# An antibody Fv against a heavy metal transport/detoxification protein

The target is a heavy metal transport/detoxification protein from Pseudomonadota.

Target sequence: MEKTYKVEGMTCGGCAQSVEKAIKGIAPAATVKVDLENKQVTVTGVEDDTLVAQAVEGAGFDYEGLVSP

Starting Fv, numbered sequentially along each chain: VH: QITLKESGPTLVKPTQTLTLTCSFSGFSPNISILKDGWIRQPPGKALEWLALIYHNDNKYHTTSLKTRLTISKDTSKNQVVLTMTNMDPVDTATYYCARKVLQLSPPGRGVYIWGQGTTVTVSS VL: ELVLTQPPSVSAAPGQKVTISCSGSSSDFASYDVSWYQQLPGTAPKLLIYDNNKRASGIPDRFSGSKSGTSATLGITGLQTGDEADYYCGTRDSSTRLRVFGGGTELTVL

Modelled complex:
Amino acid sequence: MEKTYKVEGMTCGGCAQSVEKAIKGIAPAATVKVDLENKQVTVTGVEDDTLVAQAVEGAGFDYEGLVSP
Amino acid sequence: QITLKESGPTLVKPTQTLTLTCSFSGFSPNISILKDGWIRQPPGKALEWLALIYHNDNKYHTTSLKTRLTISKDTSKNQVVLTMTNMDPVDTATYYCARKVLQLSPPGRGVYIWGQGTTVTVSS
Amino acid sequence: ELVLTQPPSVSAAPGQKVTISCSGSSSDFASYDVSWYQQLPGTAPKLLIYDNNKRASGIPDRFSGSKSGTSATLGITGLQTGDEADYYCGTRDSSTRLRVFGGGTELTVL
Repeated sequence: MEKTYKVEGMTCGGCAQSVEKAIKGIAPAATVKVDLENKQVTVTGVEDDTLVAQAVEGAGFDYEGLVSP
Repeated sequence: QITLKESGPTLVKPTQTLTLTCSFSGFSPNISILKDGWIRQPPGKALEWLALIYHNDNKYHTTSLKTRLTISKDTSKNQVVLTMTNMDPVDTATYYCARKVLQLSPPGRGVYIWGQGTTVTVSS
Repeated sequence: ELVLTQPPSVSAAPGQKVTISCSGSSSDFASYDVSWYQQLPGTAPKLLIYDNNKRASGIPDRFSGSKSGTSATLGITGLQTGDEADYYCGTRDSSTRLRVFGGGTELTVL
């Protein structure tokens, strides 16, 4: 299941890598695509939005919710 | 619902260390806690974020006060603590704690719940 | 380090419209979304607008927000005496990962 989340605070490629690493830390088989321009993260292989939120926040970024499925 | 309450001294002398405690009480089903923080507001002046502590214990502090601030949590007491060293009269302010929560059902965005604030006066 | 500048005060009569501007001191302004907060006397701030132009839950549509590359604006129409408050813009500061607030704007409804 693919879901897209709004995440604020990602301003560079290093930020994208940090978010990807954090999410794959909770779900190693997940795929993560970061859209820096639109401040969005698309995740496949994680069904629990709370885990994504906690991973994103733990990496130092702001989880701002699910973008319309 | 979750309620936040700031506690600590309301009067401190210059050079002393301030310790403020945020206590969390109440119940709100279907939420997840993301992070906690402290903000201050000097009389008649703007709000200033001081520090954040994340669920995973990562911490961030405002640059100008980084060497004076410590933020920590005590999970056994359900509290978050701010310590600020070497207080000065310019640090006189209302201090707020806040908690960012995520509603799980229906899924929502993260929102901050604020405490009511505690006024700290720094004077000799 | 990012500084957000707001006019110190604005005023208008009940039923009228005001706008409050917020401008950032650096390129970080373009990188992060702007939020707006209302602070009634003796209370903690309340979120009005997030993501530049989206109203928080329970906020009436007479509050609106917009952002250009040079500034952000809070608009309030149909002013009521209960709208008298301080209004703050805020955004993320990349260097600290904390939010920074503008100096605030005192709205008087006469």

All structures and effects on binding described here are computed, not measured.

## CDR-H3 and the surrounding loops

What does VH p.Lys35Ile + VH p.Arg109Val do to the starting design?

It is expected to reduce affinity. VH Lys35 forms salt bridges with target Glu57 and Asp62, whereas uncharged isoleucine only grazes Glu57. VH Val109 still rests against target Glu64, so the missing lysine is the likelier cause. The starting design remains the parent, which changes only when a mutant improves on it.

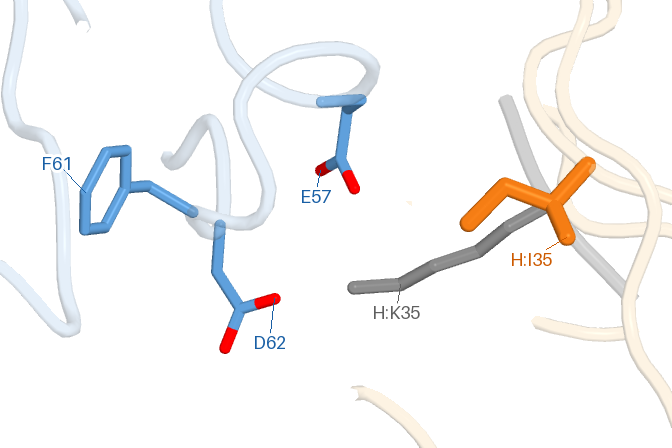
VH p.Lys35Ile near target Glu57 and Asp62, with the old side chain gray, the new one orange and target residues blue. Here and below, any dashes link polar atoms that lie close in one sampled model; only those that persist from model to model count as bonds in the text.

How does VH p.Gly110Glu + VL p.Asp51Asn fare?

The modelled interface deteriorates. VH Glu110 hydrogen-bonds to the backbone of target Gly65 but brings negative charge beside target Glu64. VL Asn51 gives up the salt bridge to target Lys6, and VH Lys100 loses its bridges to target Asp62 and Glu64.

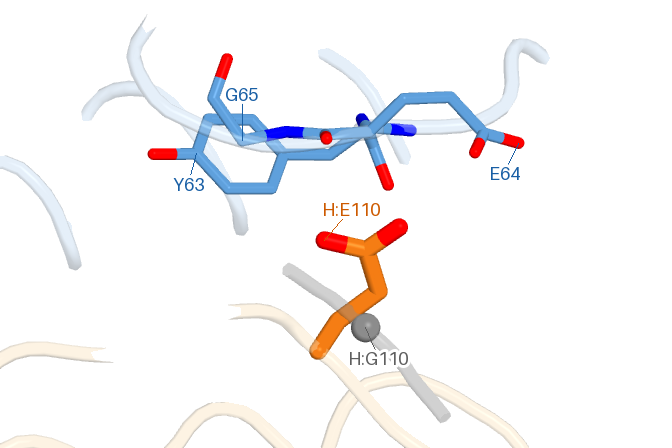
VH p.Gly110Glu beside target Tyr63, Glu64 and Gly65.

What follows from VH p.Leu102Trp + VL p.Arg92Gln?

A large predicted loss. In the parent, VH Leu102 lies against target Tyr63, while VL Arg92 pairs with target Asp62 and hydrogen-bonds to the Gly60 backbone. The mutant cannot be placed reliably on the target, so its contacts offer no explanation.

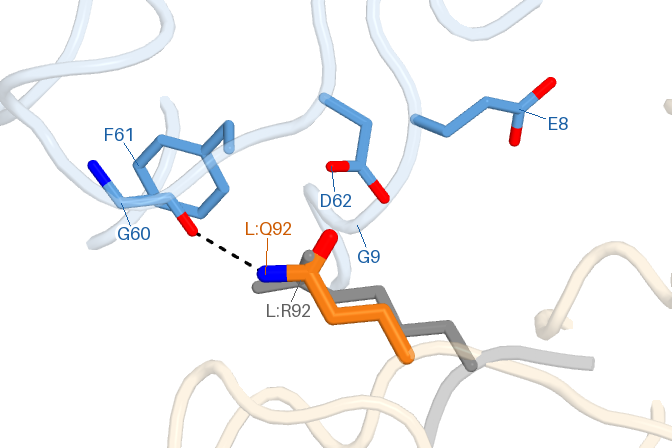
VL p.Arg92Gln with target Gly9, Gly60 and Asp62.

What is the effect of VH p.Pro107Ser + VH p.Gly110Ala?

The pair is expected to enhance affinity, and this mutant becomes the parent. VH Ser107 hydrogen-bonds to target Asp49, which proline hardly reached. VH Ala110 fits against target Tyr63 and Glu64, making a backbone-to-backbone hydrogen bond with the latter. Either replacement could be responsible, and the gain comes despite losses elsewhere, including the bridge from VH Lys100 to target Asp62.

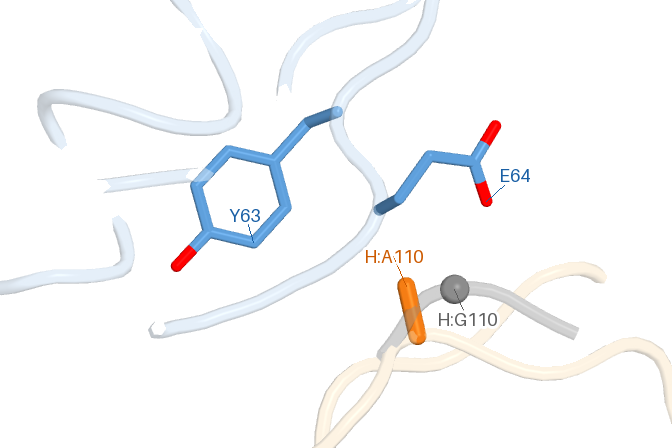
VH p.Gly110Ala beside target Tyr63 and Glu64.

How does VH p.Lys100Ile + VL p.Ser31Trp compare with this parent?

It is predicted to be very harmful. Isoleucine cannot reproduce the salt bridges from VH Lys100 to target Glu57 and Glu64, or its hydrogen bond to the Tyr63 backbone. VH Ala110 also loses its hold. VL Trp31 retains the backbone bond to target Lys39, which points to the VH replacement as the main cost.

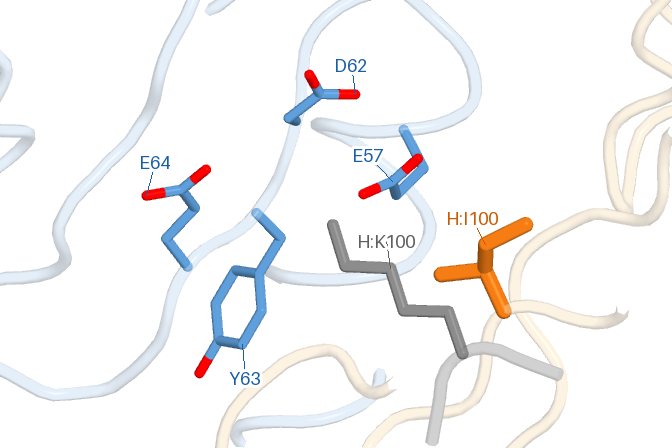
VH p.Lys100Ile with target Glu57, Asp62, Tyr63 and Glu64.

What happens with VH p.Leu104Phe + VL p.Arg97Phe?

The modelled interface deteriorates sharply. VH Leu104 only brushed target Thr50, and phenylalanine finds no lasting contact. VL Phe97 meets target Gly60 as arginine did, while VL Tyr32 loses contact with target Glu8, Gly9 and Thr11. Removing a positive charge near this acidic surface may contribute.

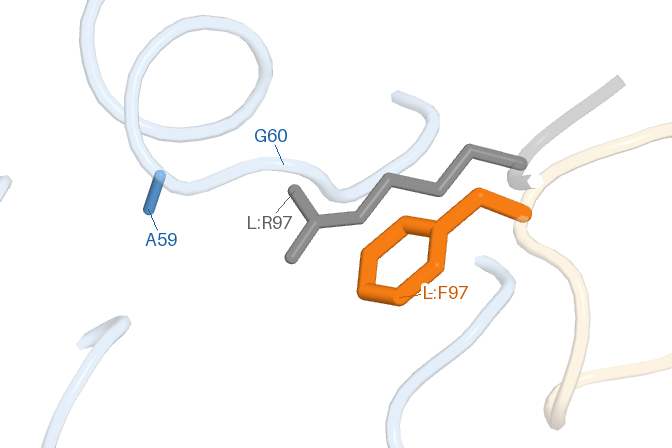
VL p.Arg97Phe beside target Ala59 and Gly60.

## CDR-H1, CDR-L1 and VH position 104

What does VH p.Ser32Asp + VH p.Leu34Tyr do opposite the target helix?

It is expected to reduce affinity greatly. VH Leu34 sat against target Ala53 and Glu57, but the larger tyrosine has no stable partner, and VH Asp32 loosens the contact with target Thr50. The binder shifts, and VH Lys100 loses its bridge to target Glu57. Extra bulk or negative charge may suit this helix poorly.

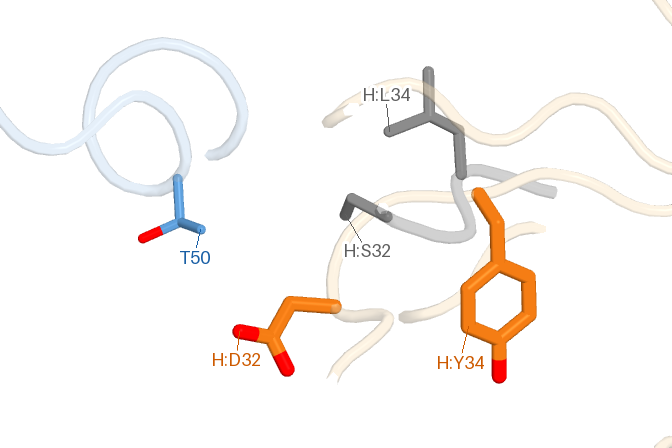
VH p.Ser32Asp + VH p.Leu34Tyr near target Thr50, with the old binder superimposed on the new pose.

Where does VH p.Leu104Arg + VL p.Tyr32Leu lead?

To a predicted gain, and both replacements enter the parent. Where leucine made little contact, VH Arg104 forms a salt bridge with target Asp48 and hydrogen-bonds to Thr50. VL Leu32 gives up the tyrosine's packing against target Glu8, Gly9 and Thr11. The arginine therefore seems the likelier contributor, though it is not tested alone.

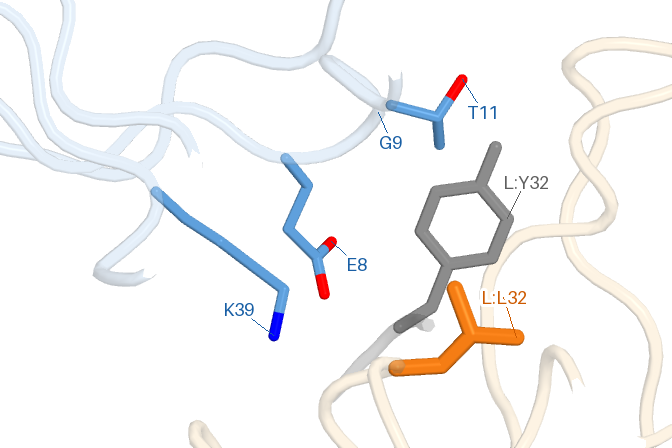
VL p.Tyr32Leu with target Glu8, Gly9, Thr11 and Lys39.

How does CDR-L1 respond to VL p.Leu32Arg + VL p.Asp33Asn?

The combination is predicted to be harmful. VL Asn33 hydrogen-bonds to target Glu8, easing a like-charge encounter, but forfeits the aspartate's salt bridges to target Lys6 and Lys39. VL Arg32, like leucine, scarcely reaches that Lys39 and appears to offer little compensation.

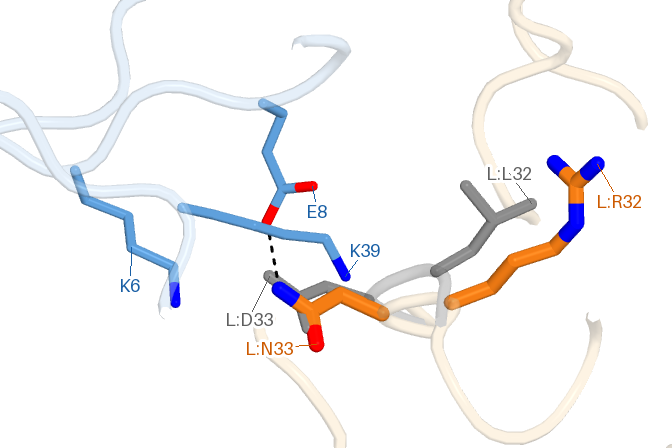
VL p.Leu32Arg + VL p.Asp33Asn near target Lys6, Glu8 and Lys39.

What comes of VH p.Arg104Tyr + VH p.Ala110Gly?

The predicted loss is large. VH Tyr104 lacks the bridge to target Asp48 and only skims Thr50, while VH Gly110 loses the backbone bond to target Glu64. VH Ser107 also releases target Asp49, suggesting that much of CDR-H3 sits less securely.

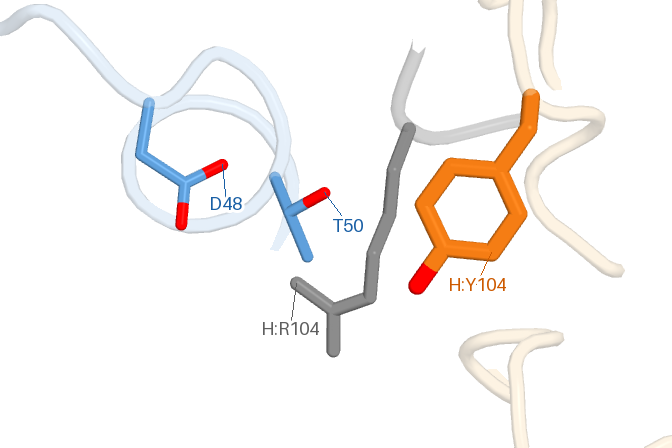
VH p.Arg104Tyr beside target Asp48 and Thr50.

## CDR-H2, CDR-H3 and the VL aspartates

What does VH p.Tyr60Ala do on its own?

The modelled interface improves, making this mutant the parent. The tyrosine only grazed target Gly60, and alanine has no persistent contact. VL Arg97 now settles against that glycine, while VH Arg104 loses its hydrogen bond to target Thr50. Removing the ring may free some room, but the contacts do not clearly explain the gain.

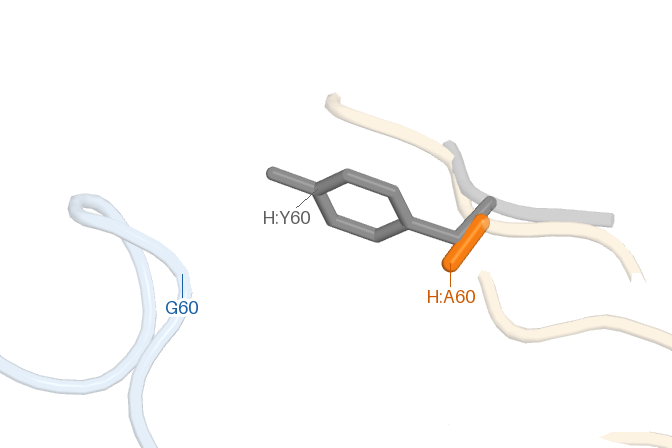
VH p.Tyr60Ala near target Gly60.

How does VH p.Arg104Pro + VL p.Asp33Arg turn out?

This mutant is expected to reduce affinity. VH Pro104 abandons target Asp48 and Thr50. VL Arg33 hydrogen-bonds to the backbone of target Glu37, but loses the bridges to target Lys6 and Lys39 and puts positive charge beside Lys6, probably a poor exchange.

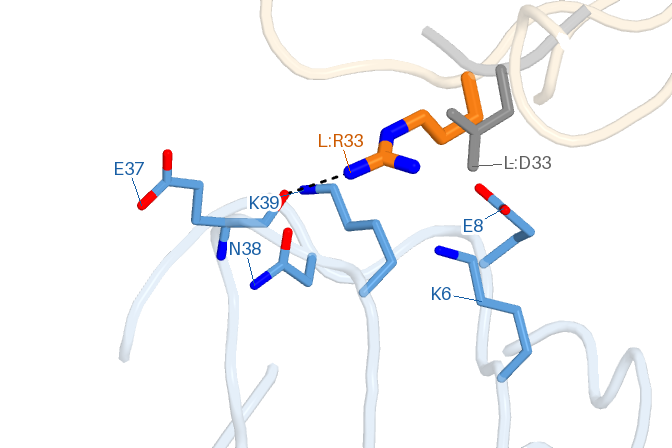
VL p.Asp33Arg with target Lys6, Glu8, Glu37 and Lys39.

What about VH p.Lys100Arg + VL p.Asp51Gln?

These replacements are predicted to be very harmful. VH Arg100 keeps the lysine's salt bridges and VL Gln51 removes a negative charge near target Glu8, so charge pairing does not explain the result. However, VH Ser107 and Ala110 lose their hydrogen bonds to target Asp49 and Glu64, respectively. The bulkier arginine may displace its own loop.

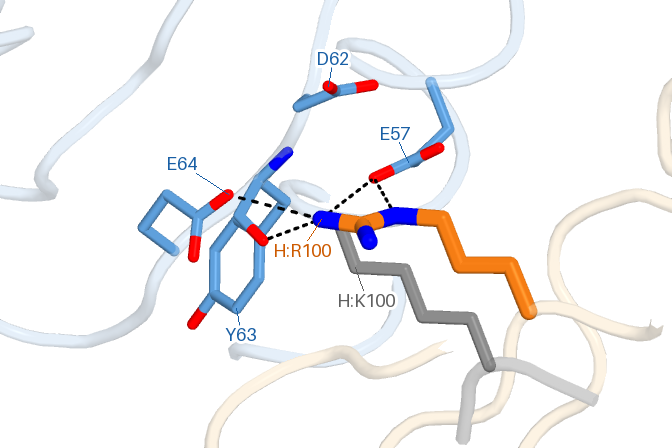
VH p.Lys100Arg with target Glu57, Asp62, Tyr63 and Glu64.

How does the single replacement VH p.Ser107Arg compare?

It is predicted to be harmless but no real help, so the parent keeps serine. The hydrogen bond to target Asp49 becomes a salt bridge, but the arginine also approaches positively charged target Lys3. Attraction and repulsion may roughly cancel.

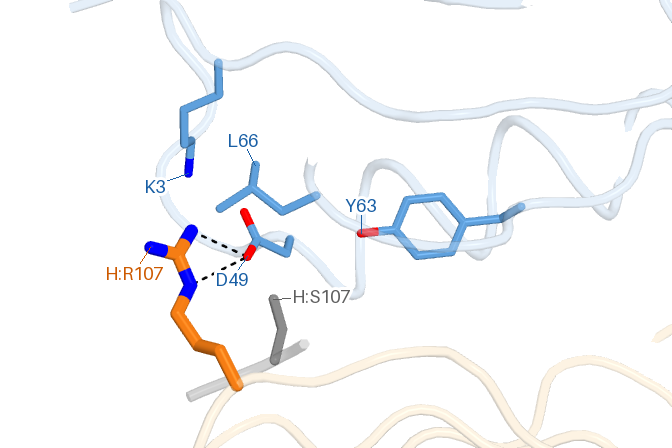
VH p.Ser107Arg near target Lys3 and Asp49.

What results from VH p.His55Tyr + VL p.Asp33Tyr?

A predicted loss. VH Tyr55 stays against target Gln54 but lacks the histidine's hydrogen bond to its backbone. VL Tyr33 contacts target Lys6 and Lys39 and hydrogen-bonds to Lys6, yet cannot form the aspartate's salt bridges. Aromatic packing apparently does not repay the lost polar interactions.

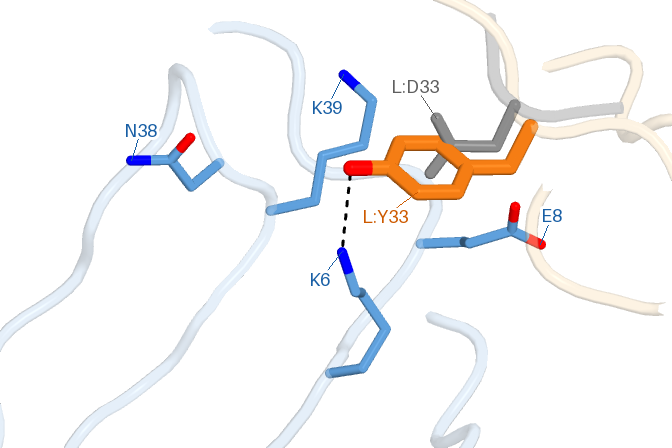
VL p.Asp33Tyr beside target Lys6, Glu8 and Lys39.

What effect does VH p.Arg104Gly + VL p.Asp33Lys have?

The modelled interface deteriorates markedly. VH Gly104 has no side chain to reach target Asp48. VL Lys33 breaks the pairing with target Lys6 and Lys39 and faces Lys6 with a like charge. Losing attraction at separate sites may explain the size of the drop.

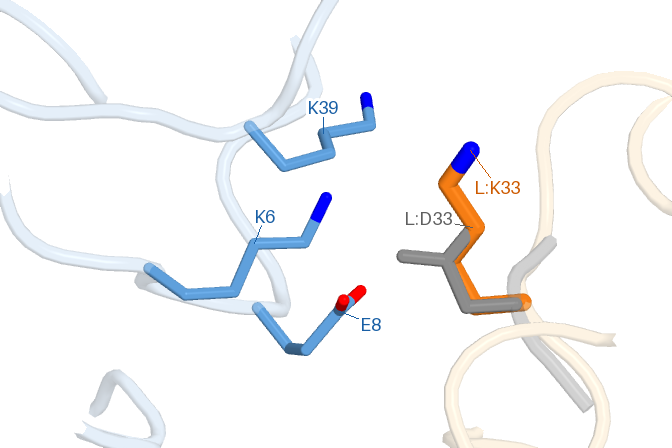
VL p.Asp33Lys with target Lys6, Glu8 and Lys39.

## CDR-L3 and the VH serines

How does VH p.Ser107Tyr + VL p.Arg97Tyr perform?

It is expected to reduce affinity substantially. VH Tyr107 lies against target Leu66 and Pro69 instead of hydrogen-bonding to Asp49. VL Tyr97 lacks the arginine's charge and makes only marginal contact with target Gly60. Either change could account for the loss.

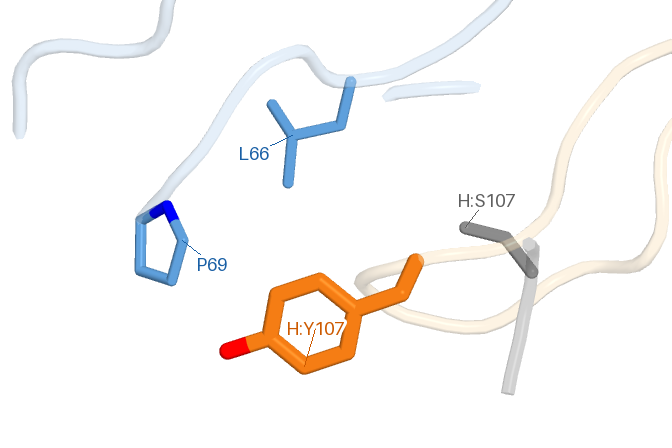
VH p.Ser107Tyr near target Leu66 and Pro69, with the old binder superimposed on the new pose.

What happens with VH p.Ser32Asn + VL p.Arg97Leu?

The result is a large predicted loss. VH Asn32 hydrogen-bonds to target Thr50 rather than Gln54, and VL Leu97 hardly reaches target Gly60. VH His55 and Asn56 also lose their bonds to the backbone of the target helix. Every mutant lacking VL Arg97 fares much worse, which suggests it matters, although none isolates it.

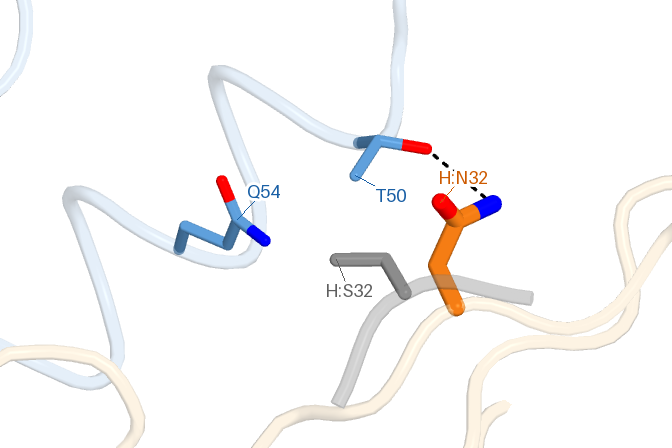
VH p.Ser32Asn beside target Thr50 and Gln54.

## The whole interface

The best design carries VH p.Tyr60Ala + VH p.Leu104Arg + VH p.Pro107Ser + VH p.Gly110Ala + VL p.Tyr32Leu. It shows a large predicted gain over the start, and its interface is modelled with confidence.

Its sequence: VH: QITLKESGPTLVKPTQTLTLTCSFSGFSPNISILKDGWIRQPPGKALEWLALIYHNDNKAHTTSLKTRLTISKDTSKNQVVLTMTNMDPVDTATYYCARKVLQRSPSGRAVYIWGQGTTVTVSS VL: ELVLTQPPSVSAAPGQKVTISCSGSSSDFASLDVSWYQQLPGTAPKLLIYDNNKRASGIPDRFSGSKSGTSATLGITGLQTGDEADYYCGTRDSSTRLRVFGGGTELTVL

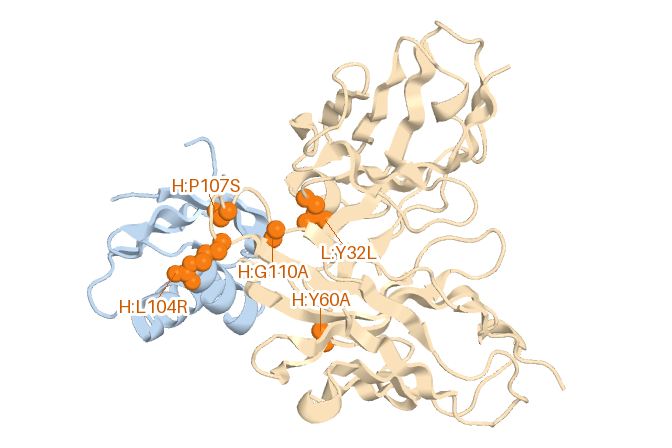
The final complex, with the target pale blue, the binder pale orange and side chains that differ from the start as orange spheres.

The predictions favor a binder that meets this acidic surface with well-placed positive charges, though most of the evidence comes from paired replacements. VH Lys35 and Lys100 serve the target's Glu57, Asp62 and Glu64 cluster, VH Arg104 reaches target Asp48, and VL Arg92 and Arg97 cover the region around target Gly60. Opposite target Lys6 and Lys39, the preference reverses to aspartate at VL 33.

Elsewhere, they favor serine at VH 32 and leucine at VH 34 against the target helix, histidine at VH 55, leucine at VH 102 and alanine at VH 60 and 110. Either serine or arginine at VH 107 can engage target Asp49. They argue against swapping salt-bridging residues for hydrophobic ones, placing like charges near target Lys6 or Glu64, adding aromatic bulk at VH 34, 102, 104 or 107, and assuming that arginine can stand in for VH Lys100.